# Side-chain replacements in a nanobody against a GIY-YIG nuclease family protein

The target is a GIY-YIG nuclease family protein from an Acetobacteraceae bacterium, possibly a single domain of it. The site considered here is largely loop, bordered by helix and strand.

Target sequence: MSEYVYFLKDAEKELMKIGISKEPLAEAKSLPVKIDLEASRVLPFPDKMMAEAVMEELVHFLKAFEHGENTGWYTTEAKDDLLGQAEQLGITVEPLLQ

Starting nanobody: DVQLQASGGGSVQAGGSLRLSCVASQNIDDFINMGWYRQVPGSQRERVALIPRRAIVYAGSVEGRFTISRDNAKNSIYLQMNNLKPEDSAVYYCRATGEYAYWGQGTQVTVSS

Predicted structure:
């Protein structure tokens, strides 16, 4: 049973939503904005506690790019830093669409 | 409409310095992020330096050699490039991001051996 940290790219704006879900594709389809599914990425984890621990580490780097307060939306520059850090830590980065 | 004008490029020998400027047509406090990217023909644009609201982020290849700064009164950001290397040769673009991204016209930097 996997939990995912997801990075969902807004299809029109230079924004992405970052969060945790067991069903990241369903999360993408439920949002009130159009998501670029091919540009979106996920990080798989064995459980929610590991996903939350990684997400908490990522928040340290995300704050400078936040769009609004506590919205879960960030400018897209944050993605490159986070995915690069995830790969250095050995965390698998997967496309949202498999 | 947001307009960004980049300037300050030119030709220098390796080890030299250049200072790039980017002037926005509006108050730069309106953006979440501004920064510099560069592009060599046949490649995608790559990030060089970003100055979001509370932090500065550099590409590893330029860290310690380049300094990004902002002057809100002049609606400008700058890139001071020191100890230039031939691999720094590229067209440099400034970018500003809020909900949308805006790109300036490029300025050519050429570093000869």
């Amino acid at each position: 049973m996997s939990e995912y940290v997801y990075f969902l790219k807004d299809a029109e704006k230079e924004l992405m939503k970052i969060g945790i879900s067991k069903e990241p594709l369903a999360e993408a389809k439920s949002l009130p904005v159009k998501i670029d599914l091919e540009a979106s990425r996920v990080l798989p984890f064995p459980d929610k506690m590991m996903a939350e621990a990684v997400m908490e580490e990522l928040v340290h780097f995300l704050k400078a790019f936040e769009h609004g307060e506590n919205t879960g939306w960030y400018t897209t520059e944050a993605k490159d830093d986070l995915l690069g850090q995830a790969e250095q830590l050995g965390i698998t980065v997967e496309p949202l669409l498999q | 409409d947001v307009q960004l004008q980049a300037s300050g490029g030119g030709s220098v020998q390796a080890g030299g310095s250049l200072r790039l400027s980017c002037v926005a047509s509006q108050n730069i406090d309106d953006f979440i992020n501004m920064g510099w990217y560069r592009q060599v023909p046949g490649s995608q644009r790559e990030r060089v330096a970003l100055i979001p609201r509370r932090a500065i982020v550099y590409a590893g290849s330029v860290e310690g050699r380049f300094t990004i700064s902002r002057d809100n009164a002049k609606n400008s950001i700058y890139l001071q490039m020191n100890n230039l290397k031939p691999e720094d040769s590229a067209v440099y673009y400034c970018r500003a991001t809020g909900e949308y991204a805006y790109w300036g016209q490029g300025t050519q930097v050429t570093v000869s051996s």

Numbering is sequential along each chain, following no antibody scheme. Every structure and every judgement of binding is computed, not measured. Each variant is built on, and compared with, the current lead, initially the starting nanobody, which has no reliable modelled pose.

## 1. Positions 57, 97 and 99

The binder receives V to W at position 57 in CDR2, with T to H at position 97 and E to D at position 99 in CDR3. The predicted verdict is a loss. Neither design docks convincingly, so contacts cannot explain it.

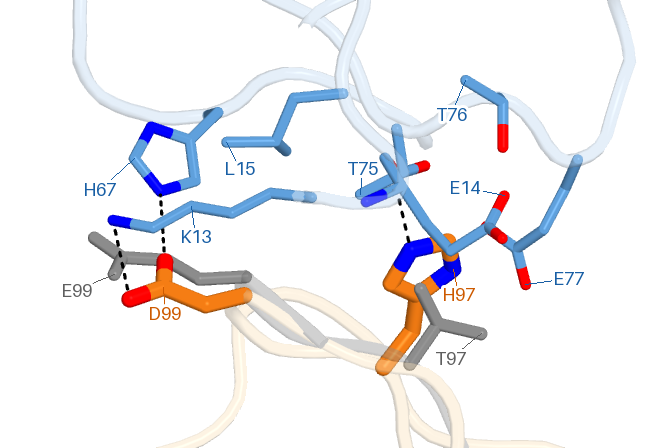
D99 and H97 near target K13, E14 and T75, with old side chains gray, new ones orange and target residues blue. Dashes in these pictures mark polar contacts in a single prediction; some don't hold up in repeat predictions, and the text doesn't count them.

## 2. Positions 95, 98 and 99

With R to S at position 95, G to L at position 98 and E to D at position 99, the modelled interaction is weakened. CDR3 loses a positive charge and a flexible glycine, and the pose remains uncertain.

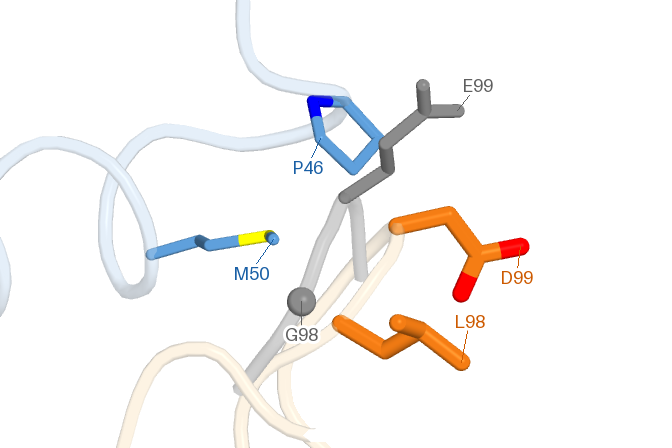
D99 and L98 with target P46 and M50, the old binder superimposed on the new pose.

## 3. Position 97

Alone, T to H at position 97 is predicted to destabilize binding. This CDR3 histidine is not enough to settle the nanobody on the target.

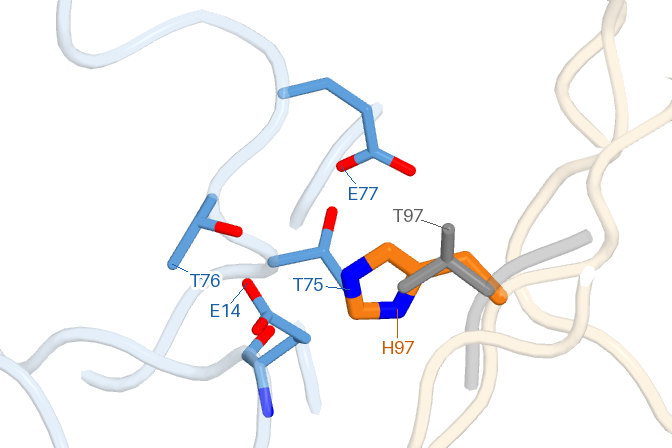
H97 with target E14, T75 and E77.

## 4. Positions 33, 50 and 101

With N to D at position 33, L to D at position 50 and A to V at position 101, the binder is expected to prove inferior. CDR1 and CDR2 each gain an acid, but no dependable pose shows their effect.

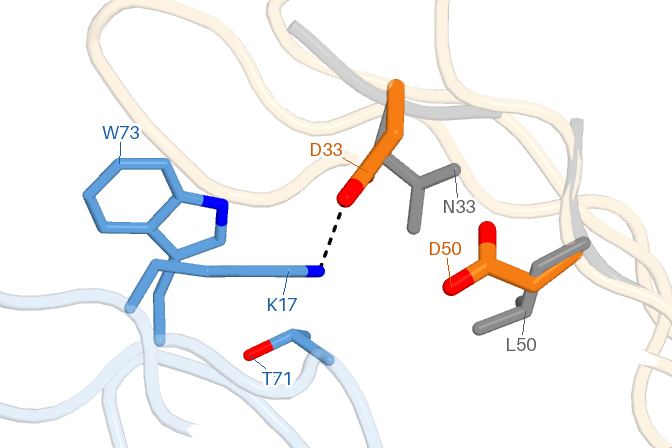
D33 and D50 with target K17, T71 and W73, the old binder superimposed on the new pose.

## 5. Positions 53, 98 and 99

The complex bearing R to L at position 53, G to S at position 98 and E to D at position 99 is predicted to be looser. CDR2 trades a charge for a hydrophobic group, and docking stays unresolved.

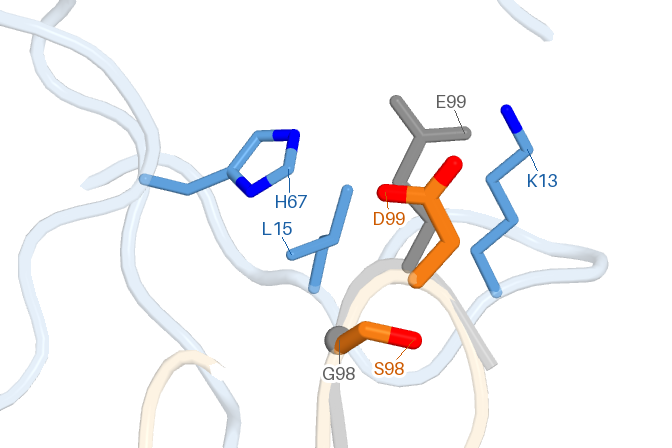
D99 and S98 with target K13, L15 and H67.

## 6. Positions 33, 98 and 100

Under N to K at position 33, G to P at position 98 and Y to V at position 100, predicted binding worsens. Proline generally stiffens a loop, but no trustworthy contacts reveal whether that matters here.

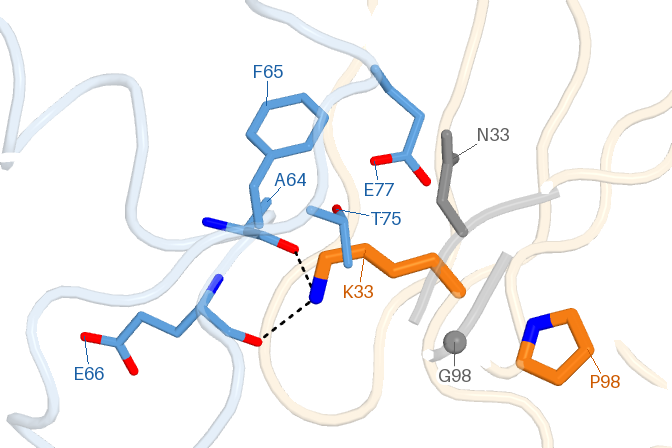
K33 and P98 with target F65, E66 and E77.

## 7. Positions 32, 50 and 95

Combining I to M at position 32, L to I at position 50 and R to I at position 95 gives a predicted loss. These hydrophobic replacements, one per CDR, yield no credible pose, and the starting nanobody remains the current lead.

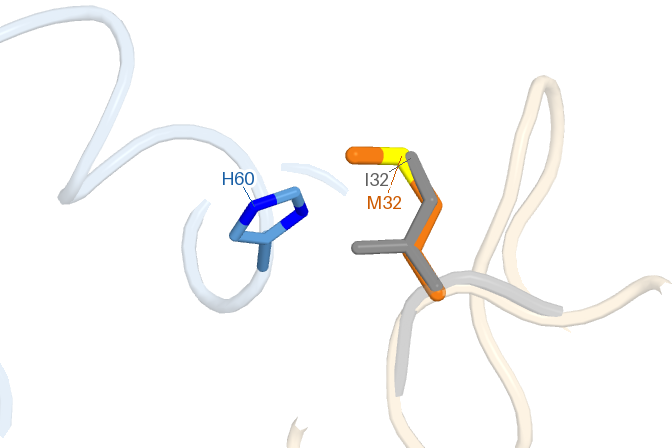
M32 with target H60, the old binder superimposed on the new pose.

## 8. Positions 52, 57 and 97

With P to G at position 52, V to W at position 57 and T to H at position 97, the modelled interaction is strengthened. A defined pose emerges. In CDR2, W57 packs against target F65, an aromatic pairing, while G52 grazes target A64. In CDR3, H97 rests against target E14 and T75 and hydrogen-bonds to the E14 backbone.

W57 and H97 also appear in variant 1, so exchanging a rigid proline for glycine may let them engage, although no variant isolates this. All three replacements enter the current lead.

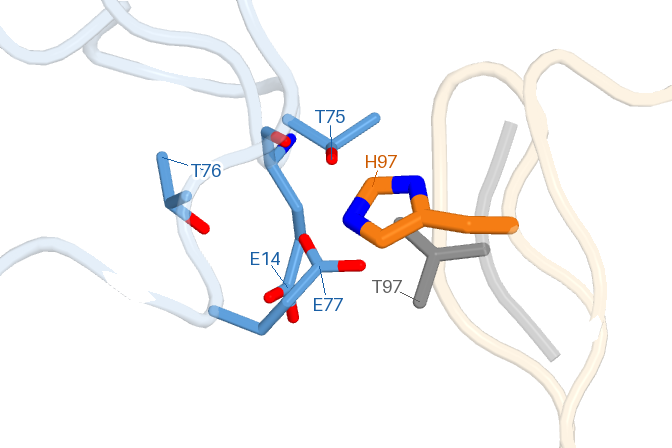
H97 with target E14, T75, T76 and E77.

## 9. Positions 54, 56 and 97

Together, R to G at position 54, I to T at position 56 and H to L at position 97 are predicted to destabilize binding severely. No reliable pose survives. In the current lead, R54 forms salt bridges with target E66 and E69, whereas I56 only brushes target A64. Neither glycine nor leucine can supply the polar side-chain bonds of R54 and H97, a plausible cause of the decline.

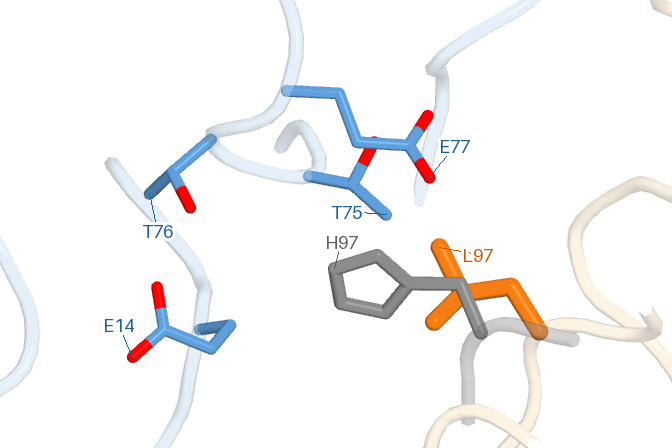
L97 with target E14, T75 and E77.

## 10. Positions 32, 50 and 99

With I to N at position 32, L to V at position 50 and E to D at position 99, the binder is expected to prove far superior. In CDR1, N32 keeps the isoleucine's packing against target H67 and T75 and adds a hydrogen bond to H67. V50, like the leucine, lies against target F65. D99 preserves both a salt bridge to target K13 and a main-chain hydrogen bond with target E14. Binder R54 also gains packing against target K63.

These modest differences do not fully explain so large a gain, which belongs to the combination. All three replacements are carried forward.

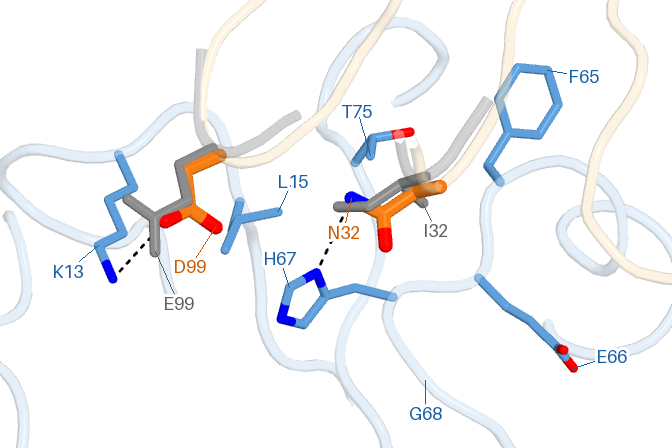
N32 and D99 with target K13, H67 and T75.

## 11. Positions 54, 97 and 99

The complex bearing R to Y at position 54, H to T at position 97 and D to Y at position 99 is predicted to be about as tight as before. Y54 gives up the salt bridges but packs against target K63, E66 and E69. T97 hydrogen-bonds to target E77 instead of E14. Y99 loses its salt bridge, keeps the main-chain bond and spreads across target K13, L15 and H67.

Elsewhere, binder R95 loses its salt bridge to target E77, and binder Y100 leaves target K13. Broader aromatic packing may offset the lost ion pairs. The current lead is retained.

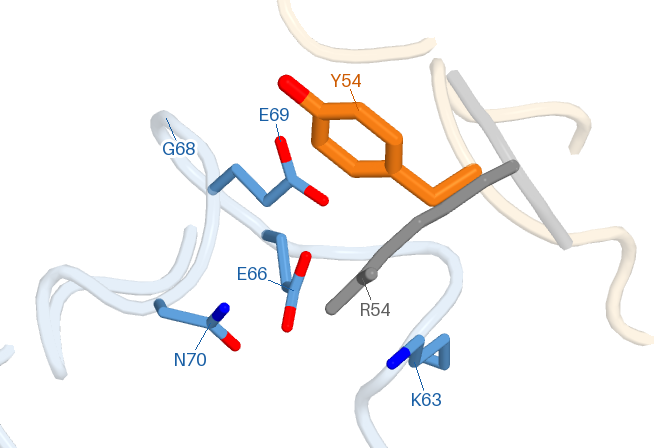
Y54 with target K63, E66 and E69.

## 12. Positions 33, 50 and 55

Under N to Q at position 33, V to L at position 50 and A to S at position 55, predicted binding worsens sharply. The pose becomes unreliable. N33 in the current lead hydrogen-bonds to target T75 and E77, a geometry that a longer amide may miss. Leucine at 50 is compatible with docking in variant 8, which directs suspicion toward the other two replacements.

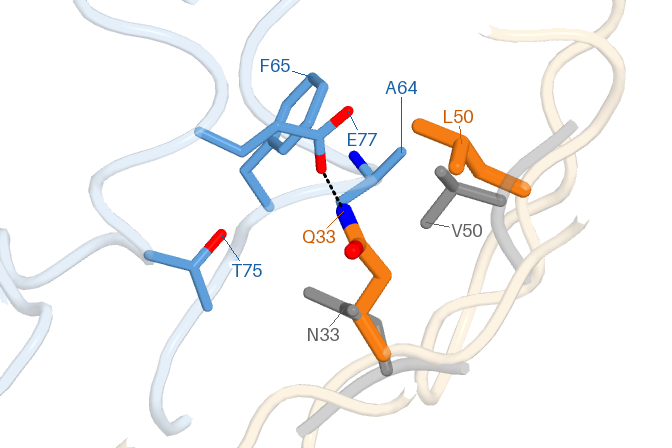
Q33 and L50 with target F65, T75 and E77.

## 13. Positions 33, 52 and 100

Combining N to R at position 33, G to R at position 52 and Y to W at position 100 gives a large predicted loss. Docking is again uncertain. All three side chains grow, at positions that previously met target T75 and E77, A64, and K13, respectively. Crowding or the loss of the N33 hydrogen bonds could be responsible.

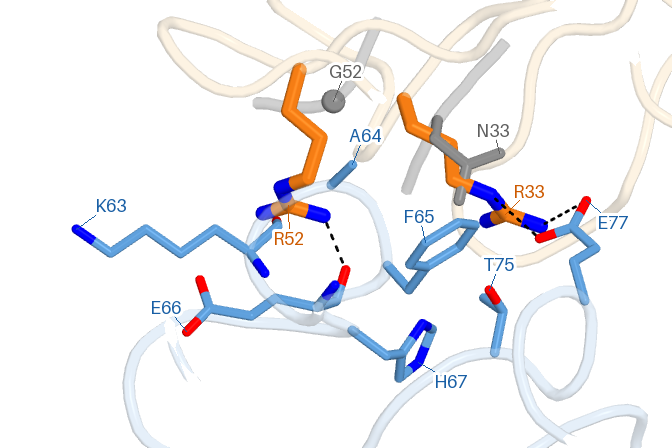
R33 and R52 with target A64, T75 and E77.

## 14. Position 32

With N to L at position 32, the modelled interaction is essentially preserved. Leucine packs against target H67 and T75 without the hydrogen bond, suggesting that the bond is dispensable and does not by itself explain variant 10. The current lead keeps N32.

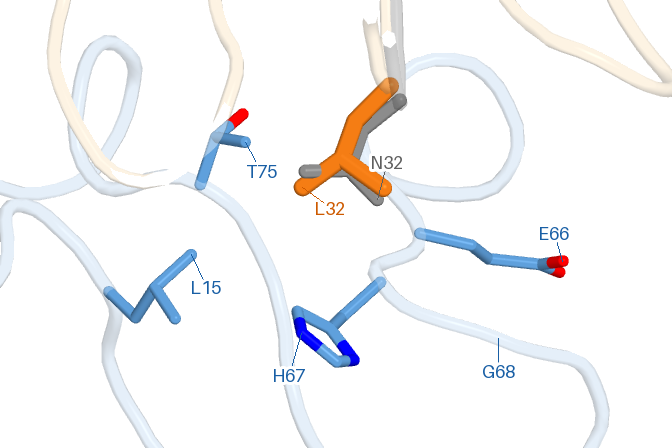
L32 with target H67 and T75.

## 15. Positions 52, 54 and 98

Together, G to R at position 52, R to K at position 54 and G to I at position 98 are predicted to destabilize binding. R52 packs against target A64 and E66 and bonds to the target G68 backbone, while binder N33 gains a bond to the A64 backbone. However, K54 holds no stable contact, I98 loses the glycine's light touch on target L15 and T75, and binder W57 leaves target F61.

Positive charge alone seems insufficient at 54, perhaps because lysine lacks the broad guanidinium group that spans two glutamates. The replacements are not adopted.

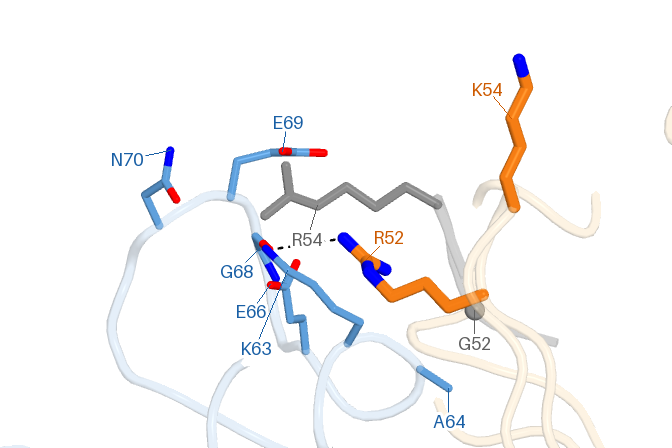
R52 and K54 with target A64, E66, G68 and E69.

## 16. Position 55

With A to G at position 55, the binder is expected to prove superior. Removing the methyl group reduces packing against target K63 and A64 to a light touch, but neighbouring binder R54 gains a hydrogen bond to target N70. Extra room or backbone freedom in CDR2 may position the arginine better. G55 joins the current lead.

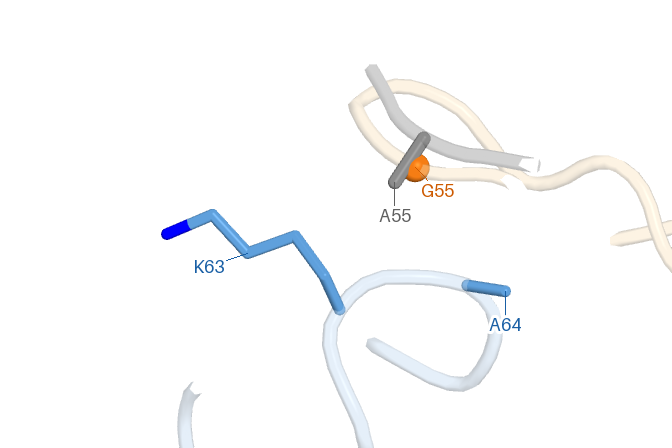
G55 with target K63 and A64.

## 17. Positions 54, 57 and 100

The complex bearing R to N at position 54, W to I at position 57 and Y to D at position 100 is predicted to be much looser. N54 makes only a hydrogen bond to target E66. I57 still contacts target F61 and F65, and adds A64. Where Y100 packed against target E12 and K13 and bonded to the E12 backbone, D100 merely skims that loop.

Binder framework residue R47 also loses its packing against target F65 and A78 and its bond to the target E77 backbone. Three smaller side chains appear to erode the interface broadly, and none is kept.

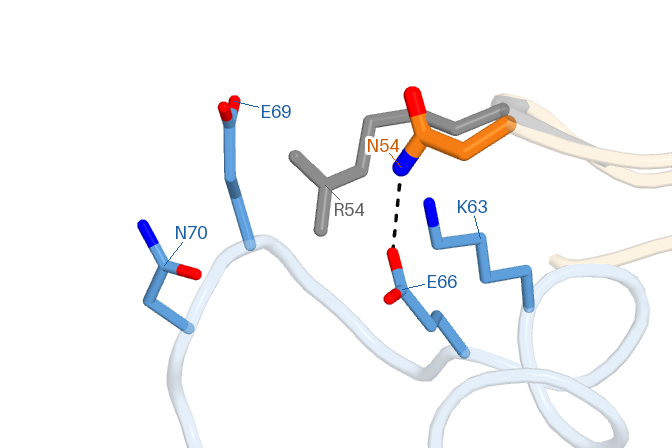
N54 with target K63, E66, E69 and N70.

## What the predictions favor

The best design is variant 16, which has a confidently modelled interface and is predicted to bind far better than the start. It carries N32, V50, G52, G55, W57, H97 and D99.

Final sequence: DVQLQASGGGSVQAGGSLRLSCVASQNIDDFNNMGWYRQVPGSQRERVAVIGRRGIWYAGSVEGRFTISRDNAKNSIYLQMNNLKPEDSAVYYCRAHGDYAYWGQGTQVTVSS

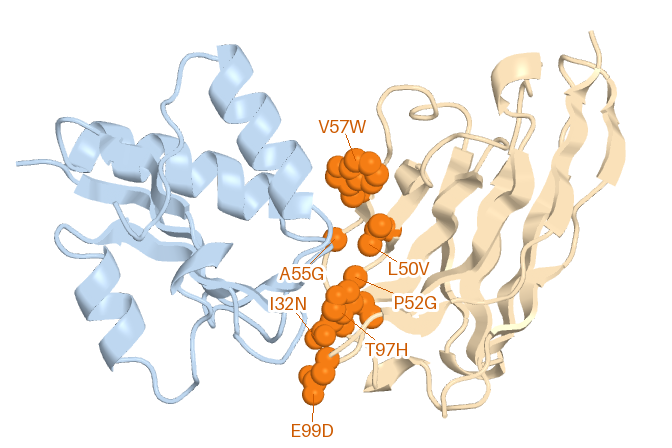
The final complex, with the target pale blue, the binder pale orange and replaced side chains as orange spheres.

The predictions favor a binder that covers target F61 and F65 with hydrophobic groups, here W57 and V50, and meets the target's acids with arginines: R54 at E66 and E69, R95 at E77, and framework R47 at D81. Binder N33 supplies short polar links to target T75 and E77. In CDR3, H97, D99 and Y100 hydrogen-bond to the backbone of the target's E12 to E14 loop.

Glycine is favored at binder position 55 and, less certainly, at 52. Position 32 accepts an amide or an aliphatic side chain, and Y54, T97 and Y99 are tolerated together. The changes to avoid are lengthening N33, placing glycine, asparagine or lysine at 54, and giving up Y100, although each is tested only alongside other replacements.